# Reviewing a helical minibinder against a Rhizorhabdus response regulator

The target is a response regulator transcription factor from Rhizorhabdus, and the sequence used may cover just one of its domains.

Target sequence: MSVVLFGGKRGVGCGRPAEMTSKRLYLIDDEAVVRASIVSLLQVDGVWDHVEFATADDFLEALAGLSPGCVLVDLQLPGSSGSVVVEALATGPQRFPFIVVTGFSDFSTAVHMFRRGAVDFLHKPFDPVALIDALDRALHRLQYGGERREVAEDVRQRIAGLSEDERRLMALVFEGASNAEIAIELHADPRDVQRARAMVLAKIGAPSIFDAMRVFALAGAL

The starting design is an 88-residue minibinder with three helices.

Starting sequence: MTKQQLRELMKHVKKQADIVVDVFRERGRENPRDREKAEEIRELFDEIMDVLYDEFDAIERGEERNYRKFLREISRLFNRIWRVMFSD

Computed backbone of the complex, before any changes:
Amino acid sequence: MSVVLFGGKRGVGCGRPAEMTSKRLYLIDDEAVVRASIVSLLQVDGVWDHVEFATADDFLEALAGLSPGCVLVDLQLPGSSGSVVVEALATGPQRFPFIVVTGFSDFSTAVHMFRRGAVDFLHKPFDPVALIDALDRALHRLQYGGERREVAEDVRQRIAGLSEDERRLMALVFEGASNAEIAIELHADPRDVQRARAMVLAKIGAPSIFDAMRVFALAGAL
Amino acid sequence: MTKQQLRELMKHVKKQADIVVDVFRERGRENPRDREKAEEIRELFDEIMDVLYDEFDAIERGEERNYRKFLREISRLFNRIWRVMFSD
């Protein structure tokens, strides 16, 4: 009888491979201090090759010659908006999984970015753990041809308990409908709409509508 | 993490800390809040360096290491840096 020799005894710690030498990041943000701090964090996570761009136009000019890699792009750039980068990557070969960051929250913008295939949408200042997790998902897409990494069971279970009516409500919220507009559409009292929104946030453990939108997007329900 | 990887990380973090602090220090010539940010950020990067030095020393002594705990400590400090950086 052969006993499987497994890394469980050998790799109980973090379980991570010793080598992360193929990590590539294209970092597009106009603030040198932001870029420097992100680069510092990335080096703690592993060995990252990185190329920095201060503008969208500089990145786009270089794009045809770039090796495949993850992209972290700020929407708020001088000159052309970072959304120009997103559109270029969304319509091209899927060799540049991208994460969008911004200092400004806008539901319609966030929904649009996810529908264009963004790995994640992060509001500044973002949690370093959230950034590392988003980069891990982007790397997974890069390595496996756009296959999604399995979403944590907790995220999927957060929305699994929502009724069809609650999902319909949230779809309208994410499209920017007001409580009055939702009430008309659903034939309900506006006070019931506000209460239902609060209950959905509580059910999924989201402290805000923006966080709820991220949860739906990560679960593939947006 | 190997000793060599950690040595290179310490060099990199020190270089990036100088870049960030110097920018806020220069801005702080005209804006007292940015002067405050420069000092706060310097202190936080110094804490990161202390964590890295402690990790290096522990590896030198052959101590068993917990990478997840190490990453969590570093991430907490970067969170504080970013909150200062993006504050009004």
């Amino acid at each position: 009888m052969s006993v499987v020799l497994f890394g469980g005894k050998r790799g109980v710690g973090c379980g991570r491979p010793a080598e992360m030498t193929s990590k590539r990041l294209y970092l597009i943000d106009d603030e040198a201090v932001v870029r420097a701090s992100i680069v510092s964090l990335l080096q703690v996570d592993g060995v990252w090759d990185h190329v920095e761009f201060a503008t969208a136009d500089d990145f786009l000019e270089a794009l045809a010659g770039l090796s495949p890699g993850c992209v972290l792009v700020d929407l708020q750039l001088p000159g052309s908006s970072g959304s120009v980068v997103v559109e270029a990557l969304a319509t091209g070969p899927q060799r540049f999984p991208f994460i969008v960051v911004t200092g400004f929250s806008d539901f319609s913008t966030a929904v649009h970015m996810f529908r264009r295939g963004a790995v994640d949408f992060l509001h500044k200042p973002f949690d370093p753990v959230a950034l590392i997790d988003a980069l891990d998902r982007a790397l997974h897409r890069l390595q496996y041809g756009g296959e999604r990494r399995e979403v944590a069971e907790d995220v999927r279970q957060r929305i699994a308990g929502l009724s069809e009516d609650e999902r319909r409500l949230m779809a309208l919220v994410f499209e920017g409908a007001s409580n009055a507009e939702i009430a008309i559409e659903l034939h309900a009292d506006p006070r019931d709409v506000q209460r239902a929104r609060a209950m959905v946030l509580a059910k999924i453990g989201a402290p805000s509508i923006f966080d709820a939108m991220r949860v739906f997007a990560l679960a593939g329900a947006l | 993490m190997t000793k060599q990887q950690l040595r290179e990380l310490m060099k990199h973090v020190k270089k990036q800390a100088d870049i960030v602090v110097d920018v806020f220090r220069e801005r702080g010539r005209e804006n007292p809040r940015d002067r405050e940010k420069a000092e706060e950020i310097r202190e936080l990067f110094d804490e990161i360096m202390d964590v890295l030095y402690d990790e290096f020393d522990a590896i030198e002594r052959g101590e068993e290491r917990n990478y997840r705990k190490f990453l969590r400590e570093i991430s907490r400090l970067f969170n504080r840096i970013w909150r200062v950086m993006f504050s009004d």

All structures and outcomes described here are computed, with each design judged at its predicted interface, and none is measured. The starting design has no dependable position on the target, so none of its residues can yet be assigned a contact. Each new design is made from the best design so far and compared with it.

## Helix 1 and the start of helix 3

The first design carries V23L + Y67K, lengthening a hydrophobic side chain in binder helix 1 and replacing an aromatic ring in helix 3 with a positive charge. Neither old residue has a known partner on the target. The pair is predicted to impair binding. The binder still has no reliable placement, so contacts cannot explain the result, and both changes are dropped.

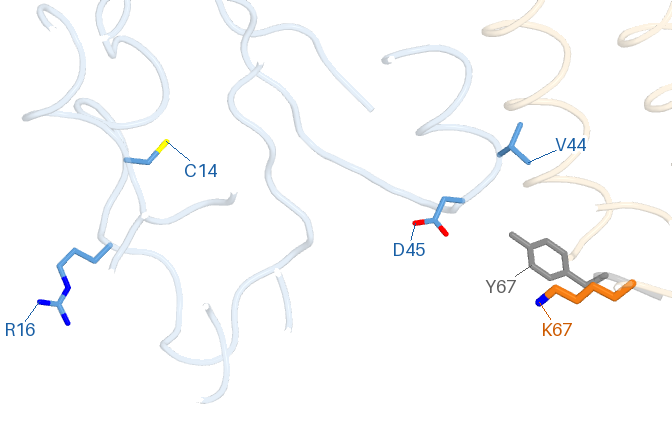
Y67K near target Cys14, Arg16, Val44 and Asp45, with the old side chain in gray, the new one in orange and the target's residues in blue. Only one of the repeated predictions is pictured each time, with dashes for its possible hydrogen bonds; the text goes by what most predictions agree on, which may be fewer bonds.

Q16N shortens an amide side chain in helix 1 by one carbon, again at a position with no established contact. Predicted binding is stronger. The binder now settles into a defined pose, with Asn16 resting against target Ala36 and hydrogen bonding to target Ser40. The shorter side chain may let the two helices approach closely while still offering the serine a polar partner. This becomes the best design so far.

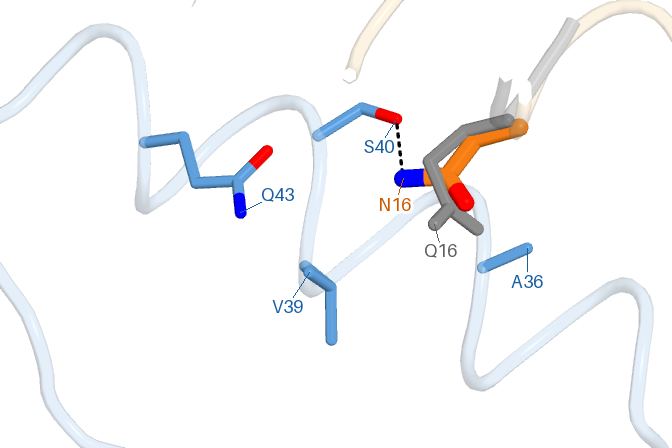
Q16N with target Ala36, Val39, Ser40 and Gln43.

L9I + F24K alters two widely spaced positions in helix 1. Binder Leu9 lies against target Gln43 and Val44, while binder Phe24 covers target Val33. Together the changes are predicted to diminish binding sharply, and the pose becomes uncertain. Lysine is probably a poor cover for a valine, and isoleucine's branch next to the backbone may fit badly at position 9. Either could be responsible, and neither is kept.

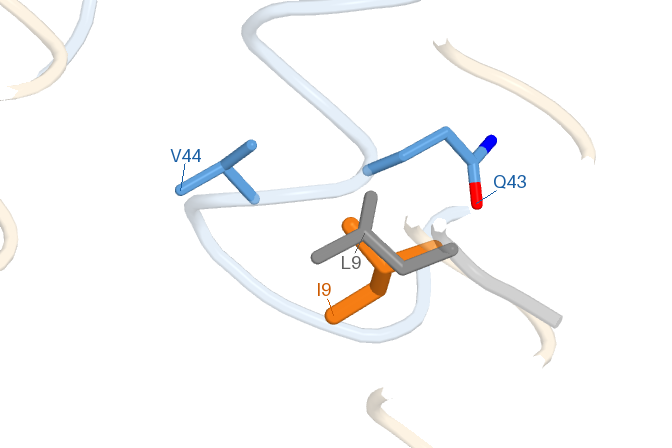
L9I with target Gln43 and Val44.

## Along helix 3

In L71D + W82I, the first change replaces a leucine that touches target Val44. The second replaces a tryptophan that hydrogen bonds to target Ser37 and nestles among Ser37, Ile38, Leu41, Phe126 and Pro128. Predicted binding is much weaker, with no trustworthy pose remaining. Isoleucine can supply neither the broad ring nor the hydrogen bond donor of tryptophan, and aspartate brings a charge to a nonpolar contact. Both are plausible causes that this design cannot separate, and both are discarded.

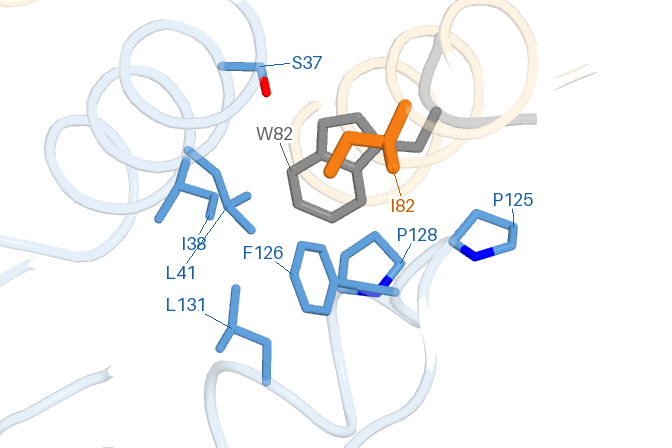
W82I, laid onto the earlier design's pose, with target Ser37, Ile38, Leu41, Pro125, Phe126, Pro128 and Leu131.

M85L + F86L moves to the end of the same helix. Binder Met85 meets target Val33 and Val34, and binder Phe86 sits against target Val34, Lys124 and Pro125. The two leucines are predicted to impair binding severely, and the binder no longer docks consistently. Both positions remain hydrophobic, which suggests that reach and shape matter here as well. The original residues stay.

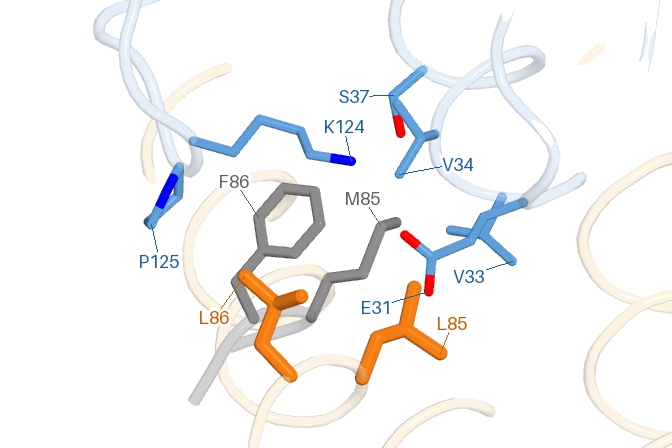
M85L + F86L with target Glu31, Val33, Val34, Ser37, Lys124 and Pro125.

F86I changes only the phenylalanine that contacts target Val34, Lys124 and Pro125. A large loss of binding is predicted, again without a settled pose. Changing position 86 is therefore enough to unsettle the modelled interface. The flat ring probably bridges the target's helix and neighbouring loop in a way that smaller aliphatic side chains cannot. That would also fit the leucine result, although it leaves the role of Met85 open. Phe86 is retained.

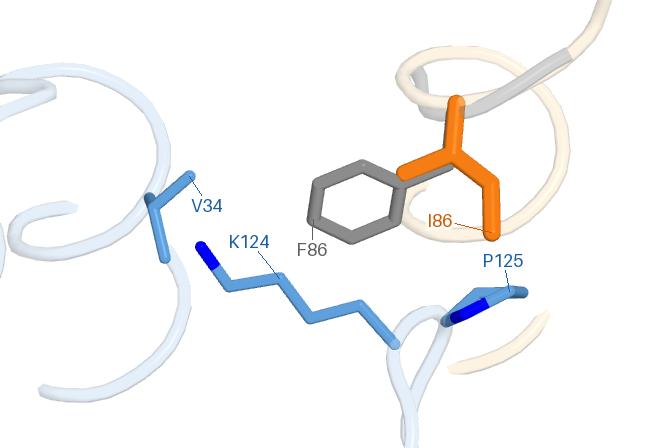
F86I, laid onto the earlier design's pose, with target Val34, Lys124 and Pro125.

## The N-terminus and helix 1

Q5M + N16S replaces a glutamine that only grazes target Val47, along with the asparagine that contacts target Ala36 and hydrogen bonds to Ser40. Predicted binding is weaker. Binder Met5 merely brushes target Val44 and Gly46. Binder Ser16 keeps the asparagine's contacts and adds a hydrogen bond to the backbone of Ala36, while the backbone of binder His12 gains one to target Ser40. These contacts do not explain the decline, but they show that extra hydrogen bonds need not make a better design. Neither change is carried forward.

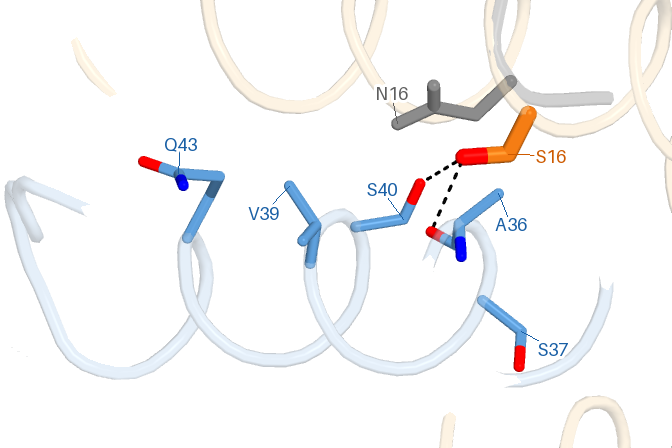
N16S with target Ala36, Ser37, Val39, Ser40 and Gln43.

M1F puts an aromatic ring at the binder's N-terminus, where methionine makes only glancing contact with target Val44. Predicted binding is essentially unchanged. Phe1 does settle against Val44, but a contact from a presumably mobile chain end may be worth little. The best design so far keeps Met1.

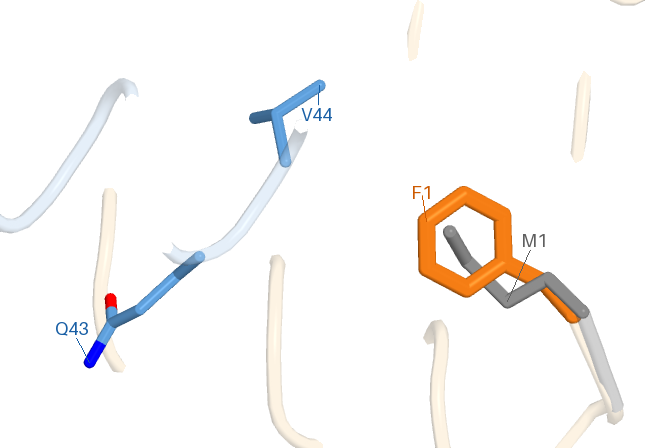
M1F with target Gln43 and Val44.

L9F introduces the same ring within helix 1, in place of the leucine beside target Gln43 and Val44. This change is predicted to diminish binding greatly, leaving the binder without a clear placement. A rigid ring may be hard to accommodate where the binder passes the end of the target's helix. Leu9 stays.

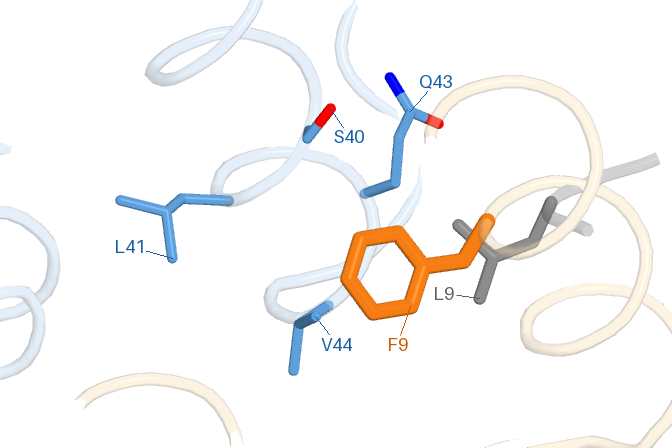
L9F with target Ser40, Leu41, Gln43 and Val44.

## Around target Val44

L71I exchanges the helix 3 leucine that touches target Val44 for its isomer. The exchange is predicted to impair binding. Ile71 still contacts Val44, so no lost partner accounts for the result. Isoleucine is generally less comfortable in a helix than leucine, and may pack less well here. The change is dropped.

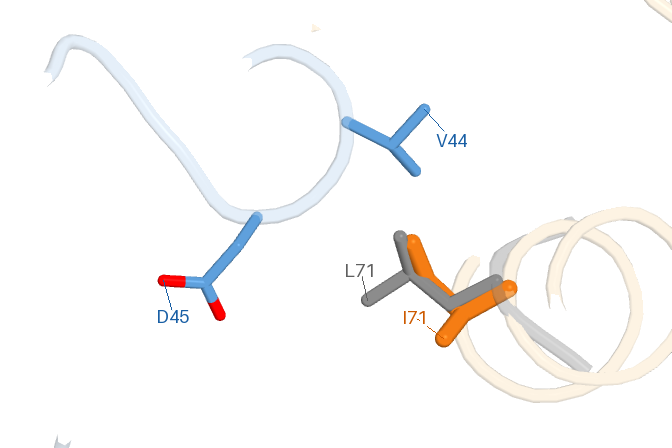
L71I with target Val44 and Asp45.

L9R + N79W replaces the leucine next to target Gln43 and Val44, and an asparagine in helix 3 that lies against target Pro128. The pair is predicted to boost binding. Binder Arg9 runs along target Gln43 and Gly46 and hydrogen bonds to the backbone of Val44, while binder Trp79 covers target Asp127 and Pro128. Elsewhere, binder Val20 gains contact with target Ala36 and binder Phe78 with target Pro128, although Asn16 loses its hydrogen bond to Ser40.

Arginine is long and flexible, so it may reach the backbone at the end of the target's helix where the stiffer phenylalanine and isoleucine would fit poorly. Tryptophan offers proline a broad face, a common favorable pairing. The credit cannot be divided, and both changes enter the best design so far.

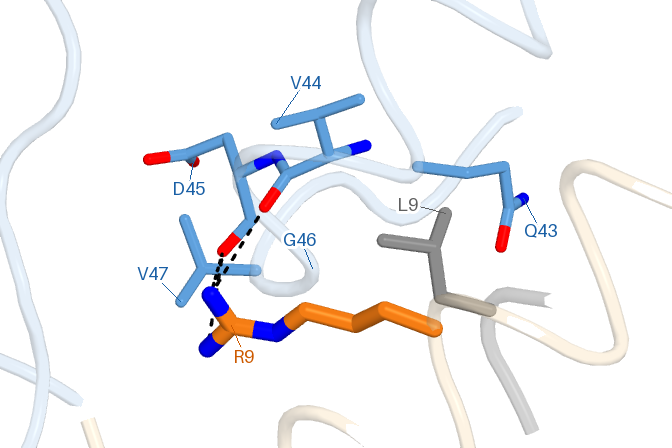
L9R with target Gln43, Val44, Asp45, Gly46 and Val47.

I74D places a carboxylate in helix 3 where isoleucine touches target Val44. Predicted binding is far weaker, and the pose is no longer dependable. The likely cost is shielding a charge from water against a nonpolar surface, and the binder's own packing may suffer too. Ile74 remains.

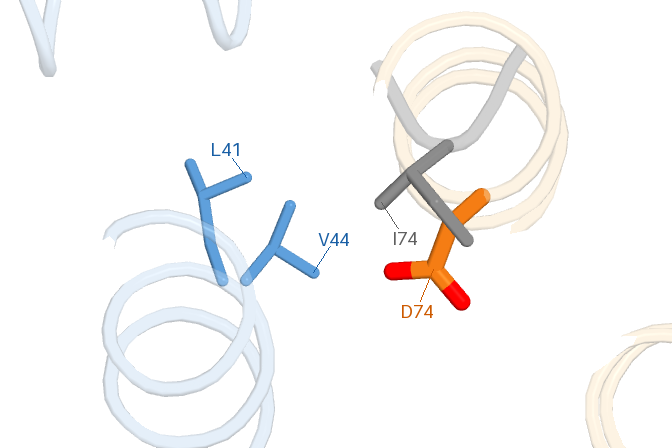
I74D with target Leu41 and Val44.

F70I removes the ring from another binder residue in contact with target Val44. The change is predicted to leave binding about the same. Ile70 makes no consistent contact with the target, while binder Asn16 picks up one with target Val39. The ring at position 70 thus seems much less important than the one at 86. With no gain to carry forward, Phe70 stays.

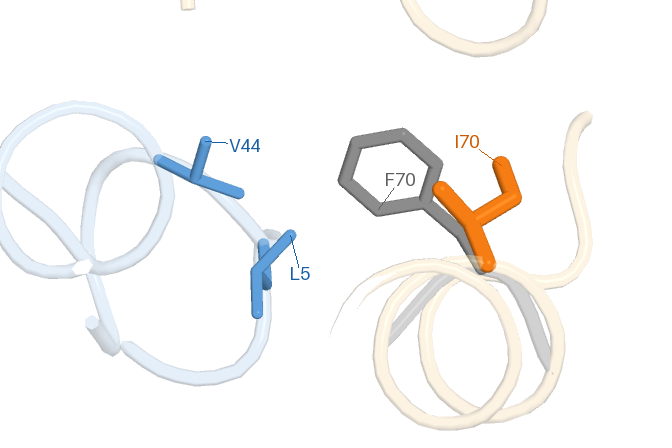
F70I with target Leu5 and Val44.

## Between target Ser40 and Pro128

A17M + F78Y enlarges a helix 1 alanine that scarcely reaches target Ser40, and adds a hydroxyl to the helix 3 phenylalanine lying against target Ser40, Leu41 and Pro128. The combination is predicted to improve binding. Binder Tyr78 preserves the ring's contacts and hydrogen bonds to both the side chain and the backbone of Ser40. Binder Met17 remains at the fringe of that serine, and binder Asn16 now rests against target Val39 and Ser40. The contacts point to tyrosine, which suits a site that is partly nonpolar and partly polar, but it is not tested alone. Both changes are kept.

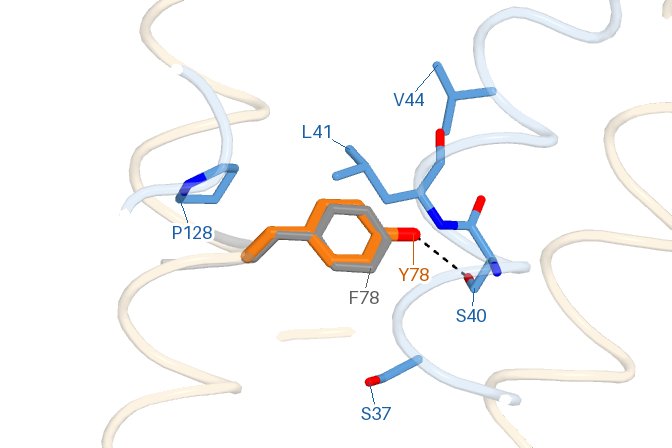
F78Y with target Ser37, Ser40, Leu41, Val44 and Pro128.

S75L replaces a small polar residue in helix 3 that only skims target Pro128 and Val129. Predicted binding is stronger. Binder Leu75 fits against target Leu41, Pro128 and Val129, while binder Tyr78 gives up its contact with Pro128. Leucine probably fills a hydrophobic space that serine leaves open, and it also favors a helical backbone. The change is kept.

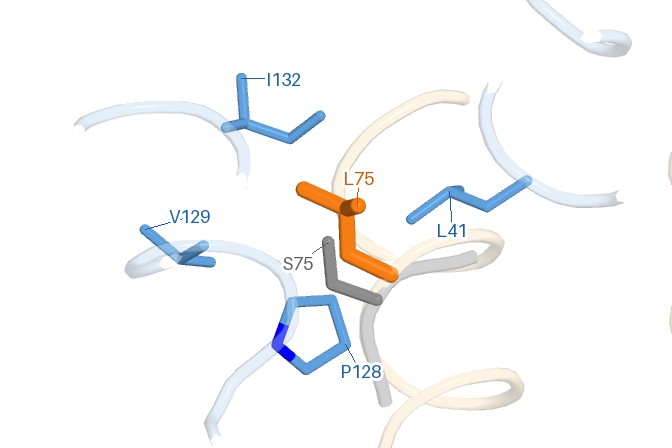
S75L with target Leu41, Pro128, Val129 and Ile132.

## The whole interface

The best design overall carries L9R + Q16N + A17M + S75L + F78Y + N79W. Its predicted binding is much stronger than that of the starting design, and its interface is modelled with confidence.

Final sequence: MTKQQLRERMKHVKKNMDIVVDVFRERGRENPRDREKAEEIRELFDEIMDVLYDEFDAIERGEERNYRKFLREILRLYWRIWRVMFSD

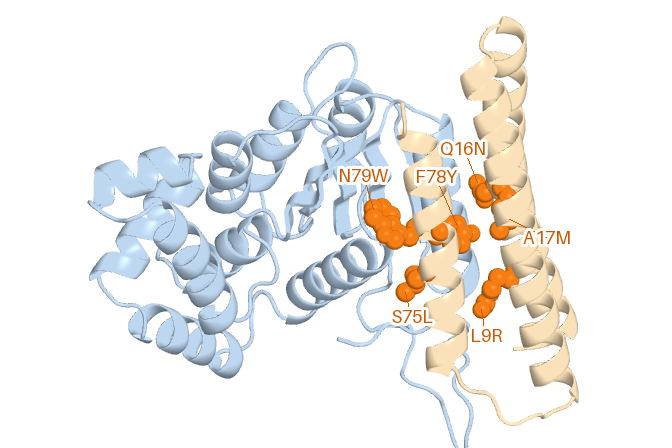
The final complex, with the target in pale blue, the binder in pale orange and the side chains that differ from the start as orange spheres.

## What the target asks of a binder

The predictions favor two binder helices covering the target's helix from Val33 to Asp45, with helix 3 also reaching the stretch from Lys124 to Leu131. Helix 3 supplies the large side chains. Trp82 fills the hydrophobic patch around target Ile38, Leu41 and Phe126 while hydrogen bonding to Ser37, and Phe86 spans target Val34, Lys124 and Pro125. Leucine is favored over serine at binder position 75. The best design also has Trp79 over target Pro125 to Pro128, and Tyr78 hydrogen bonding to target Ser40 and the backbone of Leu41, though each arrives alongside another change.

On helix 1, the predictions favor the compact amide of Asn16 near target Ala36, Val39 and Ser40. They also accommodate a flexible Arg9, which in the final model hydrogen bonds to the backbone of target Asp45. Nonpolar binder residues complete the edges: Val20, Val23, Phe24 and Met85 surround target Val33, while Tyr67, Phe70 and Leu71 meet target Leu5.

The predictions argue against aspartate at binder position 74, phenylalanine at 9, isoleucine at 71 and a smaller aliphatic residue at 86. Paired changes also suggest caution with charges at 24 and 71 and with shrinking Trp82. Adding a ring at position 1 or removing the one at 70 makes little predicted difference, so the models favor a close fit at the central positions over extra contact at the margins.